# Minibinder variants against a Mesorhizobium DUF402 protein

The starting design was a 69-residue minibinder that lay against its target, a DUF402 domain-containing protein from Mesorhizobium, mainly through two helices and a C-terminal tail.

Target sequence: MKTREIHQKGVVERQAEAVELVKKPGDVAIVERGVVRSLVMRCPDGCGDILTVNLDGRAGPAWRLYNGKDGLTIFPSVWRDTGCGAHFIVWDDVIHWTNDAWIVRRDPILERAVEAKLTHDFISYVDLATTLGEVPWAVLDACRSLASTGAAVEDRDKRRPWFKLSGQDGPTKEELIPPERA

Starting design: KIIDIDTDKEVDFDKLTDDQLMELSFVVVIYRNKNILETATFKVELSEDGKKDFYNKVSAAYKKRFAIR

In silico complex, binder last:
């Protein structure tokens, strides 16, 4: 059975120390020496392999690490090109596998916060999430919800998924009170 | 066949931005069996071959940039 939660084991300075800490599937440790370098994980598939997720942009393509009050998130997904071929998402300590019956619920509080930070210039949902201190996947969902109601516009031409506020100068009184309200 | 909804042209996965691939990796995990074919920016052929082709193209493009061994 595949592991559904990570377990944070600590922060160490060396890869070998992190490997010693991560004993069970889903155990994670952060390697930090001066700066955050990597996240080491015992593969949550149960295959026994050690996964090293780069967090240092100077060392190559880097994942983003979000340490929220509800848990640790890494972005984007982990997708192995060897071994067990595992593909999963870590979001607030939860591991999401394909075929999980997970449906992202609307978060009206986050949607309002997203709307308040959008401008009339397009911005990537990833950069917006950094600005808000929020998980990028939650911000993407909020942006798409706002776009579905017309409050935001997704750039469909060049930079999907980028978003901006709708181009209206503010609603008129008539637009705020729809005529079909009878 | 995998068609961009807005251009009505076949998608070149090598030209997708990192932001697009990051979003697609999420869509593939969360909506693979339900929503990937209907809610993505792209029209995807609903046959078994079309779904497999979509998964394989996203996987290849993503692993080129973000592989974990």
């Amino acid at each position: 059975m595949k592991t559904r939660e990570i377990h944070q084991k600590g922060v160490v300075e060396r890869q070998a120390e992190a490997v010693e800490l991560v004993k069970k599937p889903g155990d994670v440790a952060i390697v930090e020496r001066g700066v955050v370098r990597s996240l080491v994980m015992r593969c949550p598939d149960g295959c026994g392999d050690i996964l090293t997720v780069n967090l240092d942009g100077r060392a190559g393509p880097a994942w983003r690490l979000y340490n929220g009050k509800d848990g640790l998130t890494i972005f984007p997904s982990v997708w192995r090109d060897t071994g067990c071929g595992a593909h999963f998402i870590v979001w607030d300590d939860v591991i999401h596998w394909t075929n999980d019956a997970w449906i992202v619920r609307r978060d009206p509080i986050l949607e309002r916060a997203v709307e308040a930070k959008l401008t009339h210039d397009f911005i990537s949902y990833v950069d917006l999430a950094t600005t808000l201190g929020e998980v990028p996947w939650a911000v993407l969902d909020a942006c798409r919800s706002l776009a579905s109601t017309g409050a935001a516009v997704e750039d469909r031409d060049k930079r999907r998924p980028w978003f901006k506020l709708s181009g209206q100068d503010g609603p008129t009184k008539e637009e705020l009170i729809p005529p079909e309200r009878a | 066949k995998i068609i961009d909804i807005d251009t009505d042209k076949e998608v070149d996965f090598d030209k997708l931005t990192d932001d697009q691939l990051m979003e697609l990796s999420f869509v593939v995990v969360i909506y693979r069996n339900k929503n990937i074919l209907e809610t993505a920016t792209f029209k995807v052929e609903l046959s078994e071959d079309g779904k497999k082709d979509f998964y394989n193209k996203v996987s290849a493009a993503y692993k080129k940039r973000f592989a974990i061994r």

On binder helix 1, F26, V29 and I30 covered a nonpolar patch that included target I89, W91, W102 and W137. Helix 2 gathered around target W79 and W63, and the tail paired its backbone with target W79 and D81. All structures and binding outcomes here are predictions, with no experimental measurements behind them.

Each round altered the parent, meaning the best design up to that point.

## Round 1: I68L

I68L was predicted to bind more weakly than the parent. In the binder's tail, I68 had nestled among target L51, V53, W63, V78 and R80. Leucine is just as large but branches differently, so this pocket may be sensitive to shape. The variant could not be placed reliably on the target.

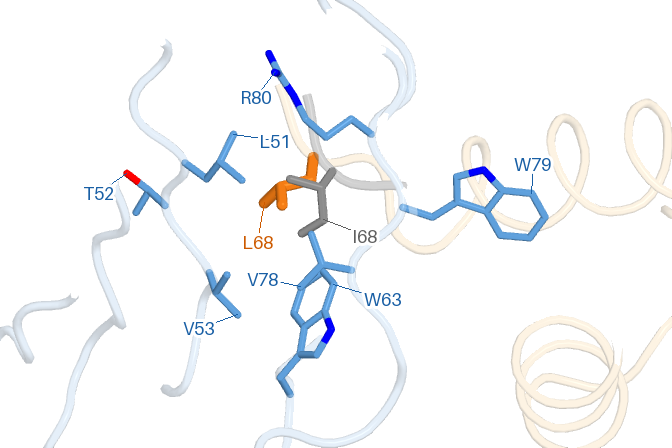
I68L, with the old side chain in gray, the new one in orange and target residues, including L51, V53 and W63, in blue. These views use one predicted model apiece and draw its polar contacts as dashes; the description keeps to bonds found in a majority of the models.

## Round 2: E23R

With E23R, the modelled interaction got much weaker. E23 on binder helix 1 had formed a salt bridge with target R144 and touched L140 and P161. Reversing the charge probably turned attraction into repulsion, although no dependable complex was available to show it.

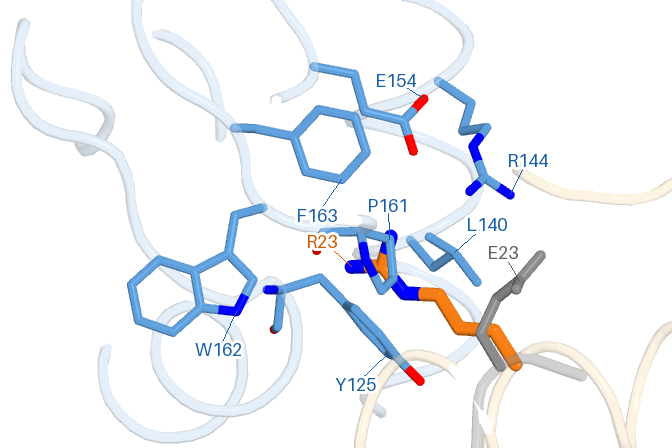
E23R overlaid on the parent's pose, near target L140, R144 and P161.

## Round 3: Y62T

Y62T was predicted to be severely damaging. The tyrosine on binder helix 2 had rested against target P76 and W79 while hydrogen bonding to S77. Threonine keeps a hydroxyl, but it lacks the ring and is probably too short for either role.

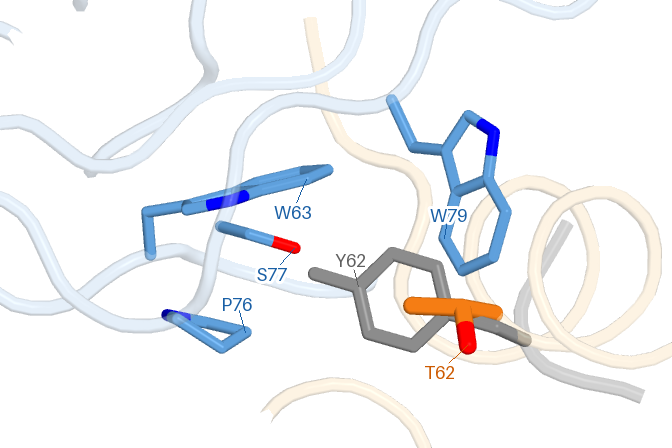
Y62T overlaid on the parent's pose, near target P76, S77 and W79.

## Round 4: Y62F

Y62F was expected to be a far weaker binder. Phenylalanine retains the ring and loses only the hydroxyl available to bond with target S77. Neither replacement of binder Y62 yielded a trustworthy pose, but together they suggest that the site needs both the ring and a hydroxyl at its tip.

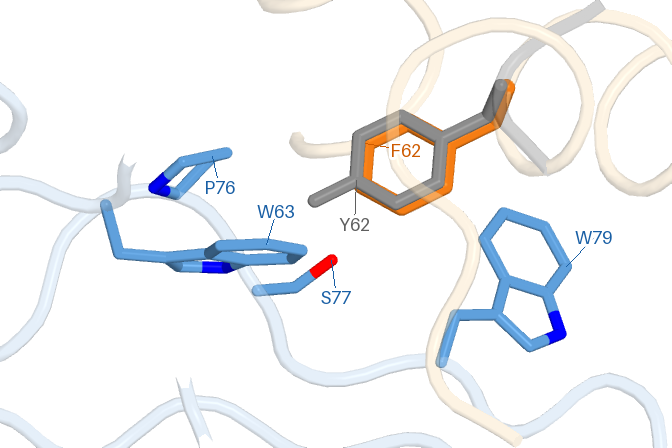
Y62F overlaid on the parent's pose, near target P76, S77 and W79.

## Round 5: F66L

F66L made the modelled interaction much weaker. Binder F66, at the end of helix 2, had leaned on target W63. Leucine is also nonpolar, so the loss may reflect its shorter reach and the absence of an aromatic ring to meet the tryptophan.

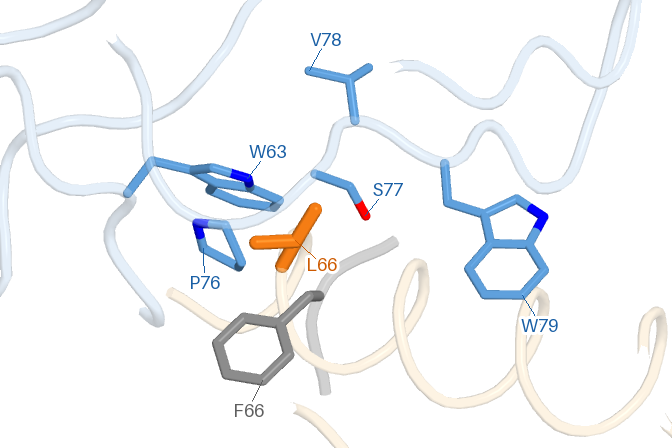
F66L overlaid on the parent's pose, near target W63 and W79.

## Round 6: A67L

The A67L variant was predicted to bind far more weakly. Binder A67 had sat against target D81, just before the tail's backbone hydrogen bonds. A bulkier side chain might disturb that close pairing, though the variant's position was too uncertain to confirm this.

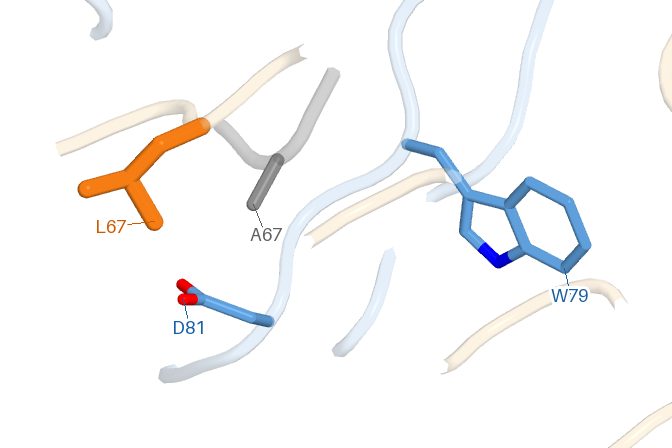
A67L beside target W79 and D81.

## Round 7: Q20K

Q20K was predicted to be highly damaging. Q20 on binder helix 1 had lain along target R160 and hydrogen bonded to its backbone. Lysine swaps a neutral amide for a positive charge, plausibly a poor match for an arginine neighbor.

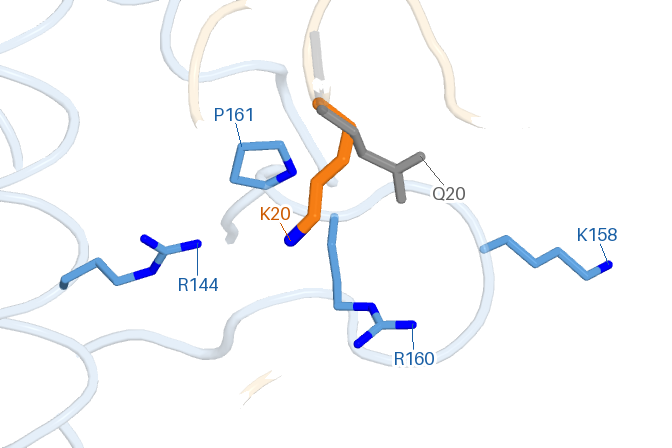
Q20K overlaid on the parent's pose, near target R144, K158 and R160.

## Round 8: Q20K/F26L

Q20K/F26L was expected to be a much weaker binder. Besides altering the contact with target R160, it removed the binder ring that had spanned target I89, W91, W102 and W137. Since Q20K alone already carried a large predicted penalty, the cost of F26L could not be separated.

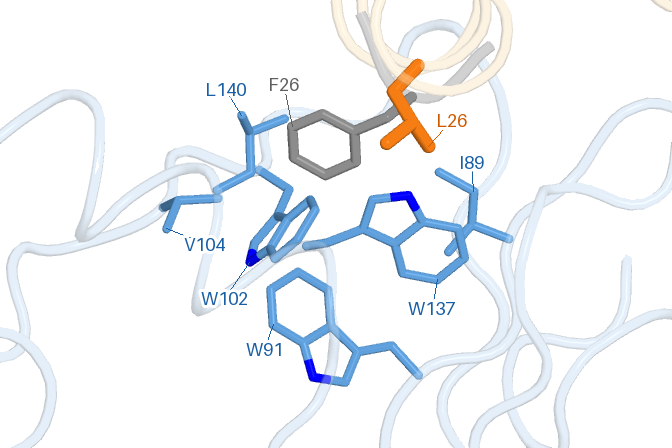
F26L overlaid on the parent's pose, near target I89, W91, W102 and W137.

## Round 9: N33D

After N33D, the modelled interaction was far weaker. N33, in the binder loop following helix 1, had hydrogen bonded to target N99. Aspartate has a similar shape, but its charged side chain cannot donate a hydrogen bond. That may have contributed, although this contact hardly explains so large a loss.

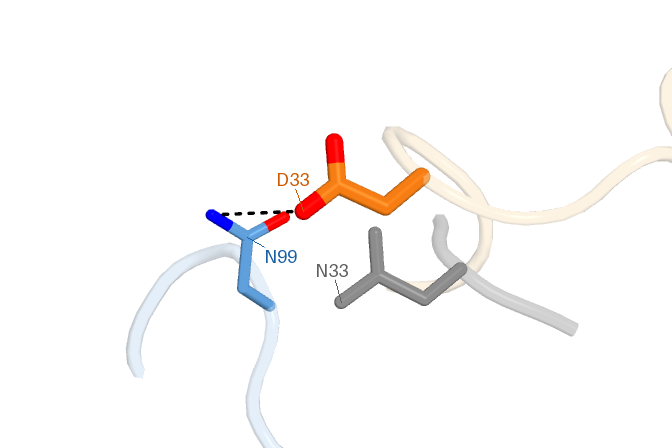
N33D beside target N99.

## Round 10: R32P/S59M

R32P/S59M was predicted to bind more tightly and became the new parent. Binder R32 had touched target T98, whereas the proline made no lasting contact. On helix 2, M59 lay against target W79, as serine had. Methionine may cover the indole better, and proline may stiffen its loop, but neither change was tried alone.

The binder also shifted. Its M22 gained contacts with target W63 and R64, and its E23 met target F75. Salt bridges from binder D4 and D6 to target R160 were lost, as was the one from E23 to target R144.

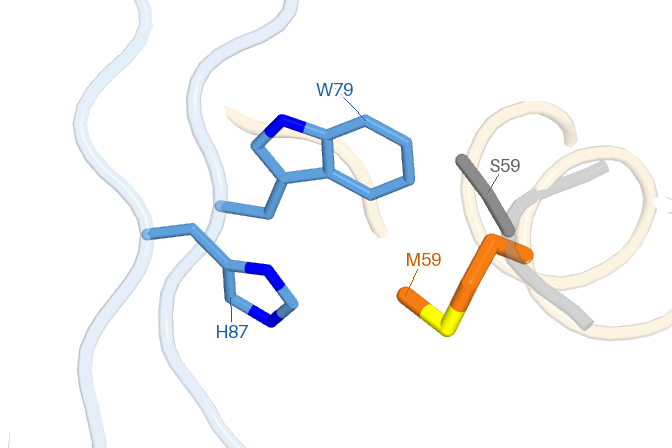
S59M beside target W79 and H87.

## Round 11: A67F/I68F

A67F/I68F was expected to be a far weaker binder than the new parent. Binder A67 had adjoined target D81, while I68 fitted against target L51, V53 and W63. Adjacent phenyl rings may have been too bulky for the tail's site, consistent with the earlier leucine variants, but either change could have been responsible.

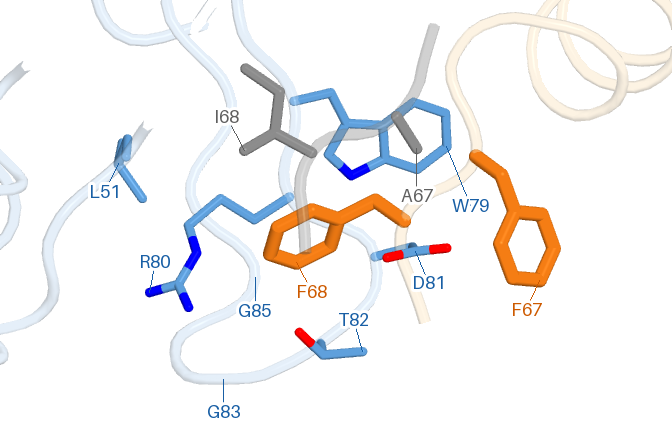
A67F/I68F overlaid on the parent's pose, near target L51, W79, R80 and D81.

## Round 12: I30R

I30R weakened the modelled interaction. On binder helix 1, isoleucine had contacted target W102 and W137; arginine kept W102 but exchanged W137 for V104. Binder M22 also lost touch with target R64. A flexible, charged side chain probably suited this aromatic patch less well than a compact nonpolar one.

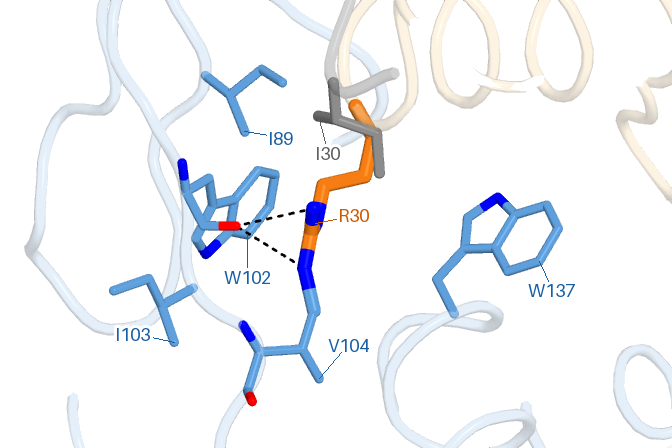
I30R among target W102, V104 and W137.

## Round 13: E38I

E38I was predicted to be very damaging. In the parent, E38 on binder strand 2 formed a salt bridge with target R144. Isoleucine cannot supply that charge, which likely left the arginine without a binder partner.

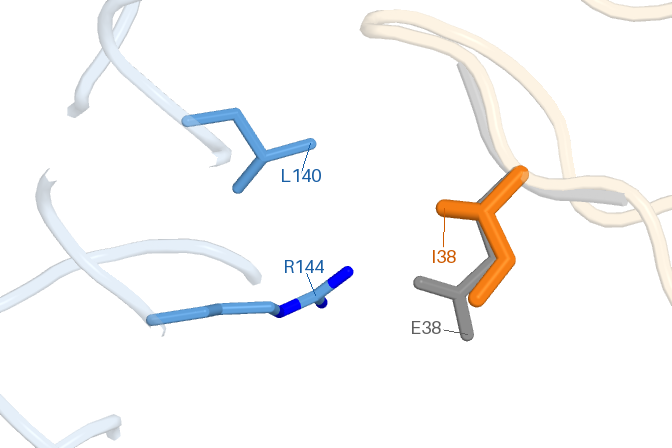
E38I overlaid on the parent's pose, near target L140 and R144.

## Round 14: S25D

The S25D variant was predicted to bind much more weakly. S25 on binder helix 1 had only grazed target P76, so lost contact does little to explain the result. There may have been too little room, or too little water, for a carboxylate.

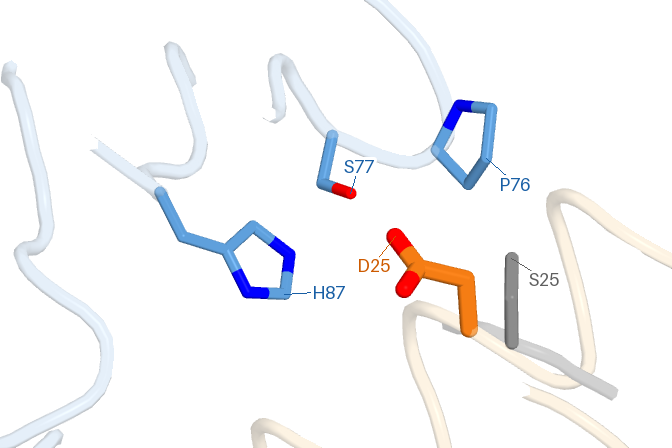
S25D overlaid on the parent's pose, near target P76, S77 and H87.

## Round 15: E38Q/M59Y

With E38Q/M59Y, the modelled interaction got far weaker. Glutamine removed the binder charge facing target R144, while tyrosine put a rigid ring where flexible methionine had met target W79. Either could have hurt, and no reliable complex emerged to help tell them apart.

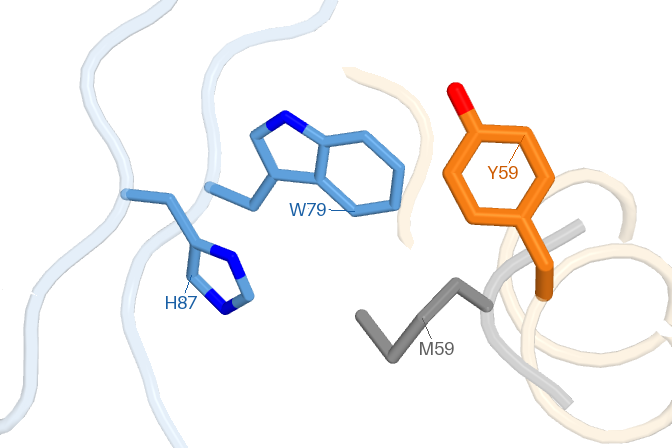
M59Y overlaid on the parent's pose, near target W79 and H87.

## Round 16: E23D/F26L

E23D/F26L was expected to be a much weaker binder. Binder E23 had touched target F75, and F26 had reached across target F75, P76, I89, W91, W102 and W137. Shortening both side chains plausibly left this surface poorly filled, though F26L again came with another change.

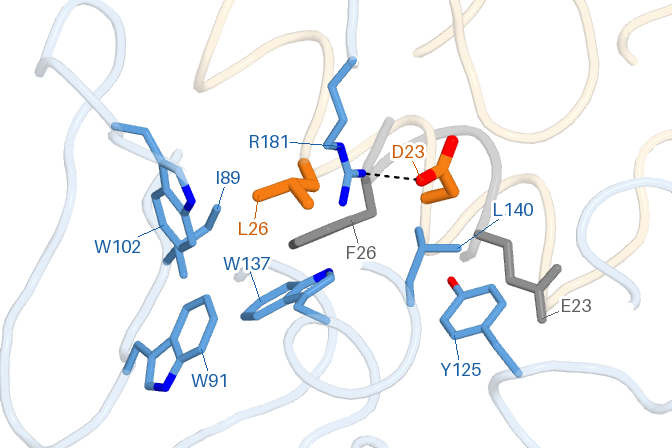
E23D/F26L with target I89, W91, W102 and W137.

## Round 17: E38V/F66V

E38V/F66V was predicted to be severely damaging. The binder gave up both the acid paired with target R144 and the ring lying against target P61 and W63. The result agreed with the single changes E38I and F66L, without showing how much each valine cost.

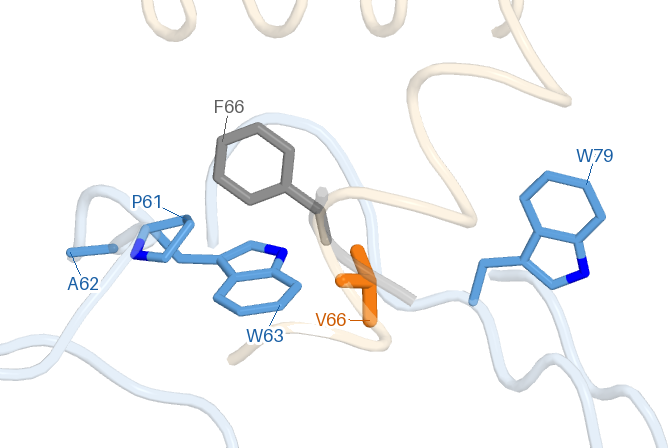
F66V overlaid on the parent's pose, near target P61 and W63.

## Round 18: V29L

V29L was predicted to bind far more tightly and was kept. On binder helix 1, valine had contacted target I89 and T98; leucine retained these and also reached H87. Binder E23 gained a salt bridge with target R64 as well. The longer side chain probably filled the patch better, and leucine's greater preference for helices may have helped.

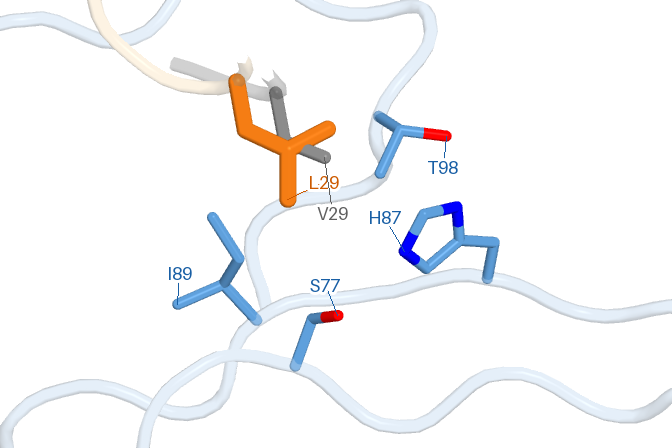
V29L beside target H87, I89 and T98.

## Final design

The best design overall carried V29L/R32P/S59M and was expected to be a much stronger binder than the start, with a confidently modelled interface.

Final sequence: KIIDIDTDKEVDFDKLTDDQLMELSFVVLIYPNKNILETATFKVELSEDGKKDFYNKVMAAYKKRFAIR

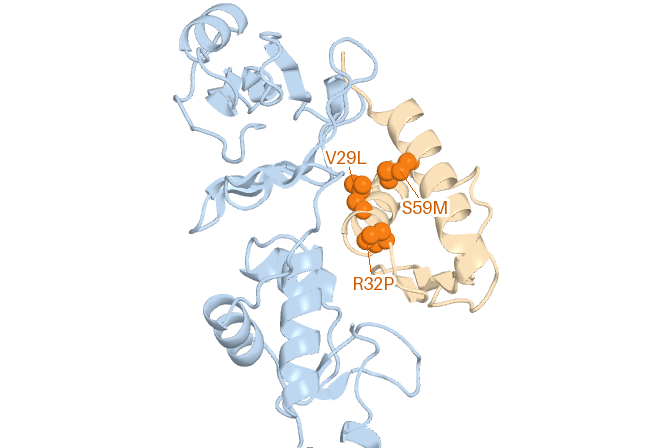
The whole final complex, with the target pale blue, the binder pale orange and the side chains changed by V29L/R32P/S59M as orange spheres.

## What this target wants from a binder

The predictions favored a nonpolar face on binder helix 1: leucine at 29 against target H87, I89 and T98, and isoleucine over arginine at 30 against target W102 and W137. Binder F26 made broad contacts nearby, although it was never changed alone.

On helix 2 and the tail, they favored tyrosine at 62 for target P76, S77 and W79, phenylalanine at 66 for target W63, a small residue at 67 and isoleucine at 68. Methionine at 59, beside target W79, was favored jointly with proline at 32.

Among polar binder positions, the models preferred glutamate at 38, facing target R144. They disfavored aspartate at 25 and, in the starting pose, lysine at 20, arginine at 23 and aspartate at 33. Even conservative changes such as Y62F and I68L were predicted to be damaging, which suggests that exact shape and hydrogen bonding matter alongside hydrophobicity.